The binder, a nanobody, covers a patch of strands, loops and helix on an iron-sulfur cluster biosynthesis family protein from Bacillaceae. The patch has an exposed tryptophan, with a valine-rich loop and acidic side chains nearby. All structures and binding effects here are computed, and none is measured in a laboratory.

Target: MNIYITESAETELLSRRPELTSNLLLIKFDIDGCGCVVSGVSKLIEVKEISEGEELLLCNSKCLKVAVQTQYKWAYDNTIIIEYSTTAKMFQLKSPNEMLNPRMMFVPLV

Starting binder: DVQLQASGGGSVQAGGSLRLSCVASQNLSDSVTMGWYRQVPGSQRERVALIREEEVIIAGSVEGRFTISRDNAKNSIYLQMNNLKPEDSAVYYCRAWEDNNYWGQGTQVTVSS

Predicted complex (target, then binder):
């Protein structure tokens, strides 16, 4: 499983958080409050390190590192893409086959 | 090569129910991811529900109203749609993937208020 970060997304992320050269990005599914069904809404979260149950993806960026939750890898295509729409001013998560999140929130550390 | 055939669409009043079926042309392992997607004209196809083995992911917009299930004996997945709303109107597609990506032809769901 690999991830492609577009030039616009890399530029926007590093512009907002230069610390991402030392920190990592985690694509995380939110879980419904009942805990029985995963909502399927993903967020892009800045973290200092990956935790147990998280793994790094093969990434095209030399500056950014991206991880996913291992237990939800089955829900993604083999290639996923982080895009930033400059007209909509929104991050997007997609694959060659589908739009995974047209409005993906970026959550910085502080 | 896998072919998927979706059926069970139709017209229904708001608050009604429909059950969609998707039959695969060959036996698929539980480890194959299958799911339902929907598309309205002019929009991108969106995820509705996925299933792999016993694990389910469901879109927040349909949680509590839609349920995905799998019947391996019939090479099928189902989408039970309850308490339907006009915004659920779309063409519904089933999908299966592992190495290759397979889509069904879609079935129209129309919900009138």
């Amino acid at each position: 499983m690999n991830i492609y970060i577009t030039e616009s997304a890399e530029t926007e992320l590093l512009s907002r958080r230069p610390e991402l050269t030392s920190n990592l990005l985690l694509i995380k599914f939110d879980i419904d409050g009942c805990g029985c069904v995963v909502s399927g809404v993903s967020k892009l979260i800045e973290v200092k390190e990956i935790s147990e149950g998280e793994e790094l993806l093969l990434c095209n960026s030399k500056c950014l590192k991206v991880a996913v939750q291992t237990q939800y890898k089955w829900a993604y295509d083999n290639t996923i893409i982080i895009e930033y729409s400059t007209t909509a001013k929104m991050f997007q998560l997609k694959s060659p086959n589908e739009m995974l999140n047209p409005r993906m929130m970026f959550v910085p550390l502080v | 090569d896998v072919q998927l055939q979706a059926s069970g669409g139709g017209s229904v009043q708001a608050g009604g129910s429909l059950r969609l079926s998707c039959v695969a042309s060959q036996n698929l392992s539980d480890s194959v991811t299958m799911g339902w997607y929907r598309q309205v004209p002019g929009s991108q196809r969106e995820r509705v529900a996925l299933i792999r083995e016993e694990e389910v992911i469901i879109a927040g917009s349909v949680e509590g109203r839609f349920t995905i299930s799998r019947d391996n004996a019939k090479n099928s997945i189902y989408l039970q749609m309850n308490n339907l709303k006009p915004e659920d109107s779309a063409v519904y597609y089933c999908r299966a993937w592992e190495d290759n990506n397979y889509w069904g032809q879609g079935t129209q769901v129309t919900v009138s208020s």

Numbering runs sequentially along each chain and follows no antibody scheme. At the start, the binder's T33 (CDR1) and L50, R52, E55 and I57 (CDR2) gather around target W74. Binder R95 (CDR3) forms salt bridges with target D77 and E98. Every substitution is in the binder.

With R52H, the binder is predicted to bind more readily. Both side chains lie against target W74, so the contacts do not explain the gain, though a compact ring may sit well beside the indole. H52 is carried forward.

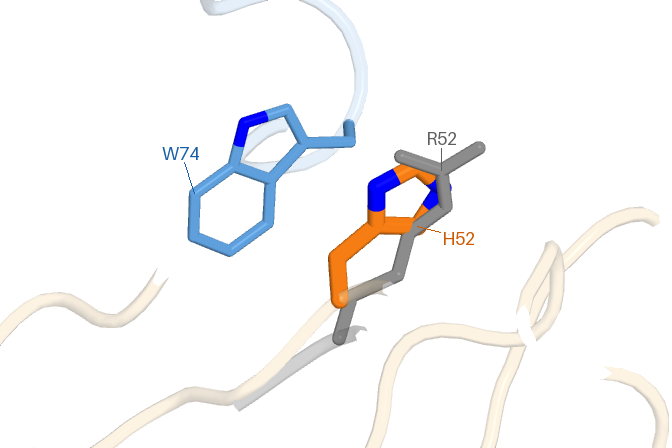
R52H beside target W74, with the old side chain in gray, the new one in orange and the target in blue. Only one of the repeated predictions is pictured each time, with dashes for its possible hydrogen bonds; the text goes by what most predictions agree on, which may be fewer bonds.

H52R with V56I yields a binder expected to grip less firmly than the best design so far. Arginine still meets target W74, but position 56 in CDR2 loses its faint touch on the target. Binder I57 and I58 lose contact with target V38, and binder W97 loses a hydrogen bond to the target Y76 backbone. Neither substitution can be blamed alone, and both are dropped.

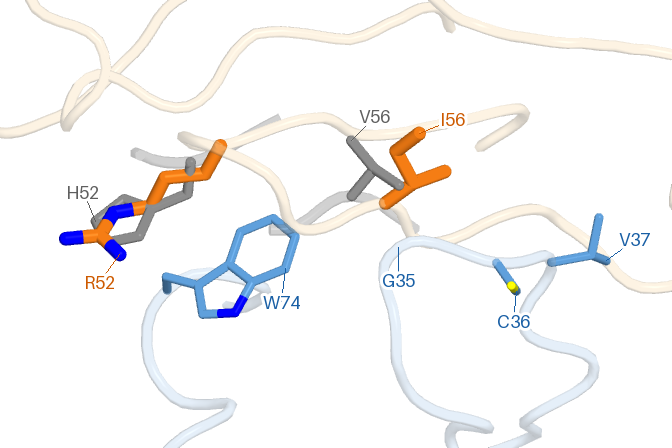
H52R and V56I with target G35, C36, V37 and W74.

Next come L50Y and I51G in CDR2, predicted to bind more loosely. Tyrosine covers target W74 and A75 as leucine does, and position 51 still only grazes W74. The contacts offer no cause, though a bulkier ring or a more flexible backbone could be costly.

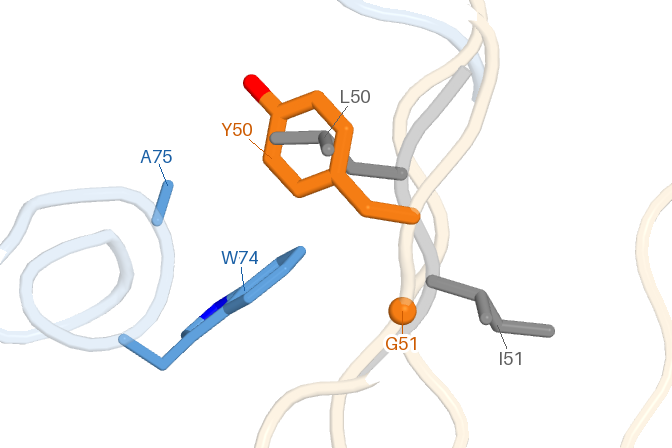
L50Y and I51G near target W74 and A75.

For T33V with V56I, the computed change in binding is an increase. V33 gives up threonine's hydrogen bond to the target W74 backbone but keeps the nonpolar contact, and I56 settles against target V37. Framework residues Q44 and R45 gain contacts with target E98, while Y37 and R47 lose polar links to it. Better hydrophobic packing may outweigh those losses. Both substitutions stay.

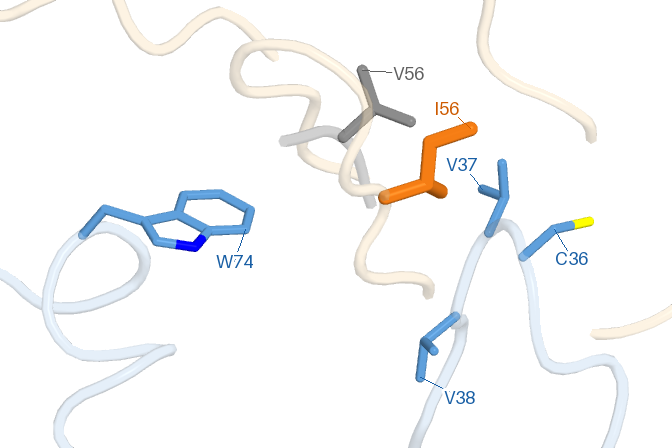
V56I with target C36, V37, V38 and W74.

E53Y and W97R together improve predicted binding. Position 53 in CDR2 makes no lasting contact before or after. In CDR3, tryptophan only brushes the target, whereas R97 forms a salt bridge with target D77 and hydrogen bonds to the backbone of W74 and Y76. Arginine suits a carboxylate surrounded by carbonyls, a plausible source of the gain, although it is not tested alone. The pair joins the best design so far.

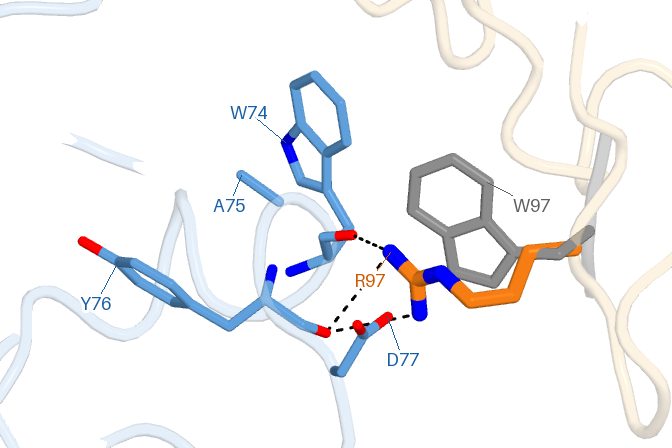
W97R with target W74, A75, Y76 and D77.

With V32D in CDR1, the modelled binder binds much less readily. Neither residue holds on to the target. Elsewhere, target E98 gains a salt bridge with binder R95 and loses contact with binder R45, which hardly explains so large a drop. The new charge may disturb the loop that carries V33.

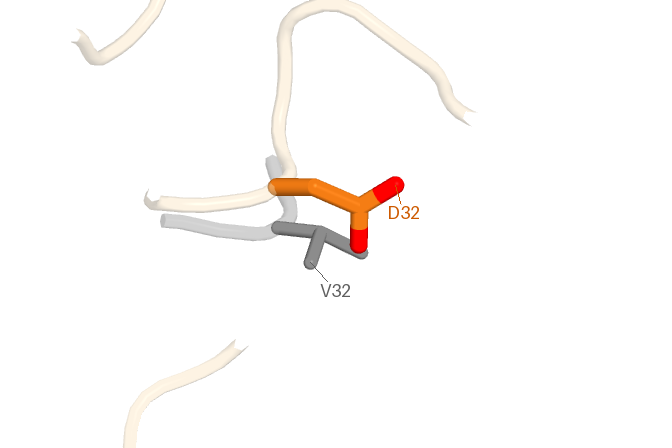
V32D, with no target residue close enough to draw.

S29T with M34L, in CDR1, yields a far weaker predicted grip. Neither position engages the target in either form. Binder R95 again reaches target E98, while binder Q44 and R45 lose contacts with target N97 and E98. An indirect effect on the binder's own packing is possible.

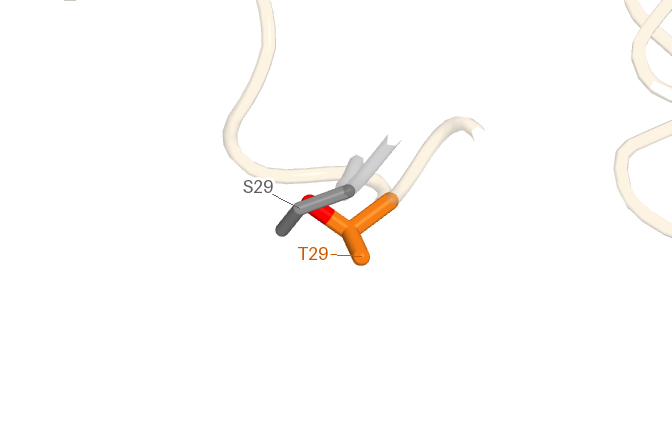
S29T, with no target residue within drawing range.

This step pairs E98R and N101V in the binder's CDR3, and the prediction is tighter binding. Neither position has a stable contact before or after, and binder R45 leaves target E98, so the contacts do not account for the result. Swapping an acid for a base may favor the approach to an acidic patch. Both are carried forward.

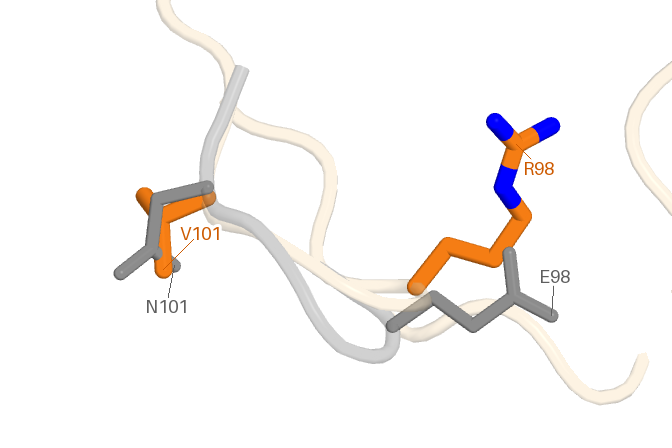
E98R and N101V, with no target residue near enough to show.

For I56T with I57M, computed binding shows essentially no change. T56 makes a backbone hydrogen bond with target V38, where isoleucine now only skims the loop. M57 keeps target F29 but trades W74 for G40 and A75, and binder E55 loses its hydrogen bond to target Q71. Gains and losses may cancel, and the pair is not kept.

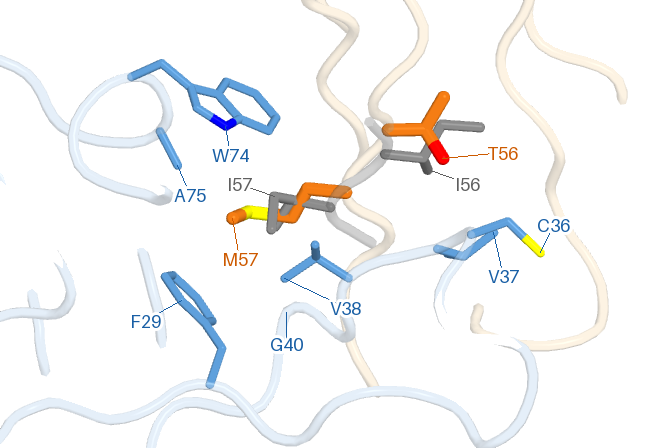
I56T and I57M among target F29, V38, G40, W74 and A75.

Under E55Q, predicted binding holds about steady. Glutamine keeps the hydrogen bond and packing with target W74 but loses the bond to Q71, while binder I56 gains contact with target V37. The negative charge seems dispensable, though E55 remains in the best design so far.

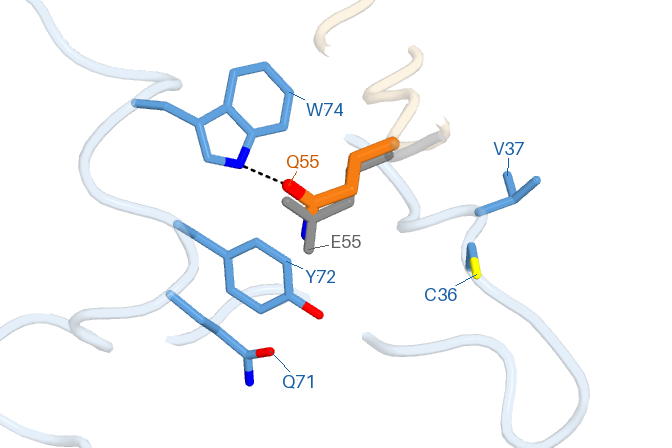
E55Q with target Q71, Y72 and W74.

With V33K and L50F, the binder is expected to bind far less readily. Valine and leucine both rest on target W74, and the variant has no reliably modelled position on the target, so its contacts cannot be read. A long charged chain and a larger ring may crowd the tryptophan.

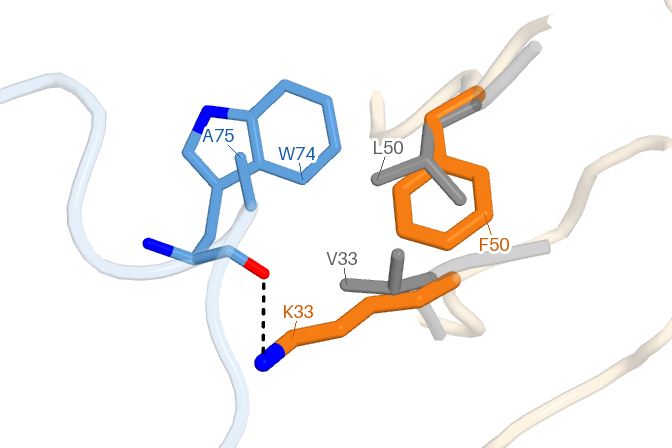
V33K and L50F with target W74 and A75.

H52R alone yields a binder predicted to grip about as firmly as the best design so far. Arginine retains the contact with target W74, while binder E55 loses its bond to target Q71. Histidine's advantage in the first step therefore seems to depend on the surrounding sequence. H52 stays.

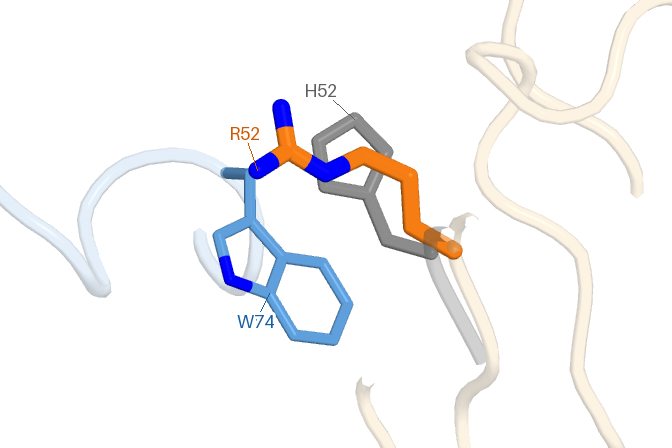
H52R beside target W74.

I57V with R95Q comes out looser in the prediction. V57 still reaches target F29 and W74, but Q95 cannot keep the salt bridge to target D77, and binder R97 loses its hydrogen bond to the target Y76 backbone. The missing charge is the likelier cause, though the two substitutions are not separated.

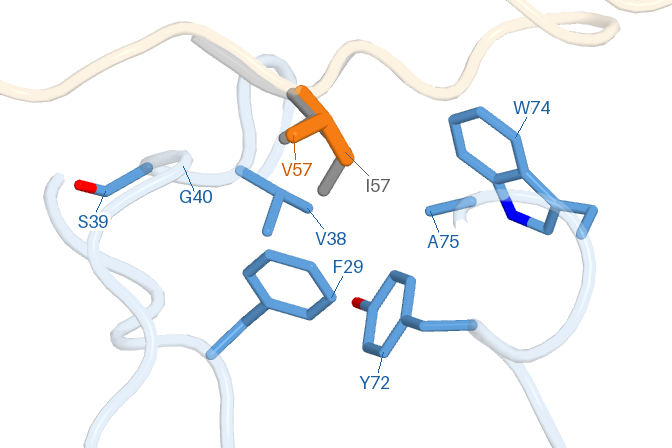
I57V with target F29, V38, G40, W74 and A75.

For H52L, the computed change is a large decrease in binding. Leucine still touches target W74, but binder E55 loses its packing there and its bond to target Q71, and binder R47 leaves target L100. Histidine and arginine both have flat, polar groups, which may organize this corner better than a branched hydrocarbon does.

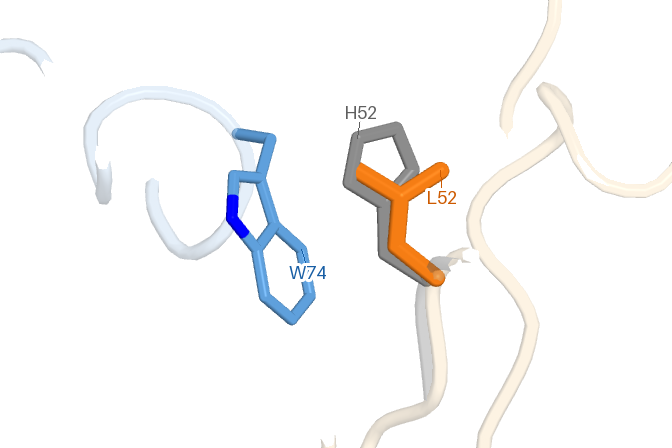
H52L beside target W74.

R95E makes predicted binding deteriorate sharply. The salt bridge to target D77 disappears, and binder R97 loses its hydrogen bond to the target W74 backbone. An acid here probably repels D77, consistent with a larger loss than in the step with neutral glutamine.

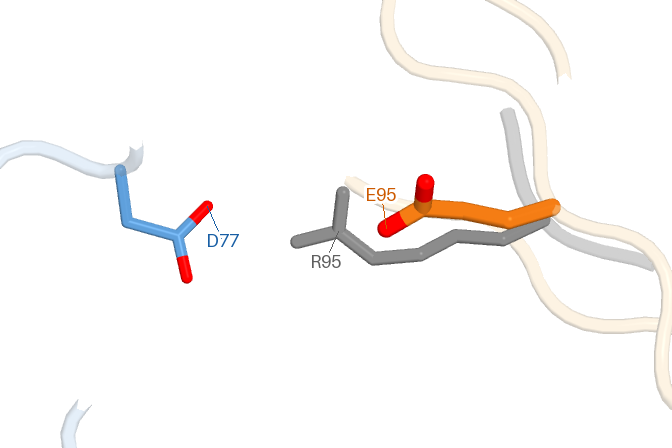
R95E with target D77.

With I51F and R97K, the modelled binder binds less readily. F51 loses isoleucine's light touch on target W74. K97 preserves the links to target D77 and Y76 but not the hydrogen bond to the W74 backbone. Lysine may be unable to span as many acceptors as arginine, though the phenylalanine could also contribute.

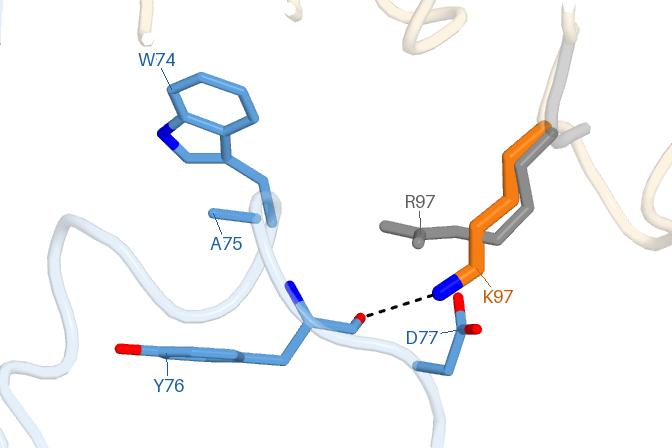
R97K with target W74, A75, Y76 and D77.

E55Q with I56A yields about the same predicted grip. Q55 keeps only its hydrogen bond to target W74, while A56 makes backbone hydrogen bonds with target C36 and V38. Main-chain pairing may make up for the lost contacts, and the best design so far is unchanged.

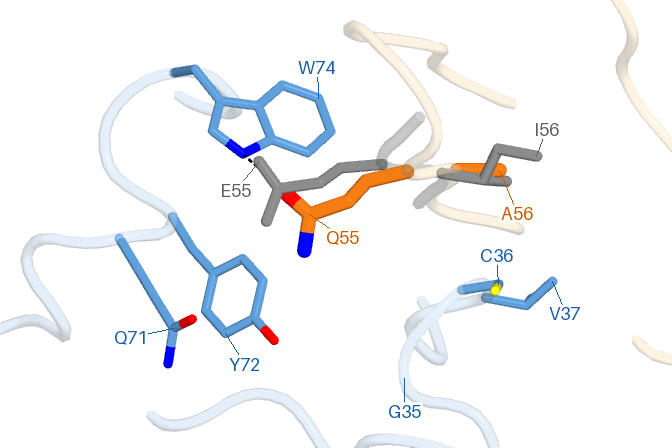
E55Q and I56A with target C36, V37, Q71 and W74.

The best design overall carries T33V, R52H, E53Y, V56I, W97R, E98R and N101V. It is predicted to bind far better than the start, with a confidently modelled interface.

Final binder: DVQLQASGGGSVQAGGSLRLSCVASQNLSDSVVMGWYRQVPGSQRERVALIHYEEIIIAGSVEGRFTISRDNAKNSIYLQMNNLKPEDSAVYYCRARRDNVYWGQGTQVTVSS

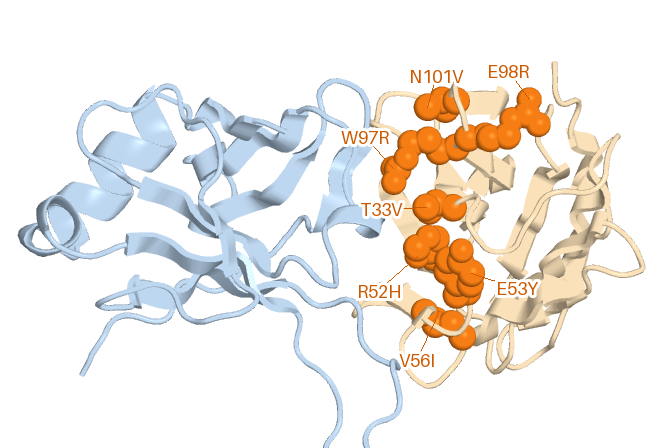
The final complex, with the target in pale blue, the binder in pale orange and side chains that differ from the start as orange spheres.

The predictions favor a binder that encloses target W74 and meets target D77 with positive charge. Around the tryptophan, that means modest nonpolar side chains at binder positions 33, 50 and 57, histidine or, depending on context, arginine at 52, and a hydrogen-bonding glutamate or glutamine at 55. Arginines at 95 and 97 pair with D77, and the latter also engages the nearby target backbone. The framework completes the interface, with binder R45 and R47 hydrogen-bonding to the backbone of target M99. Binder position 56 appears tolerant.

The predictions most clearly disfavor an acid at binder position 95 or 32, and leucine at 52. Aromatics at 50, lysine at 33 or 97, glutamine at 95, and changes at 29, 34 and 51 also fare worse, but only in pairs, so their individual costs remain uncertain.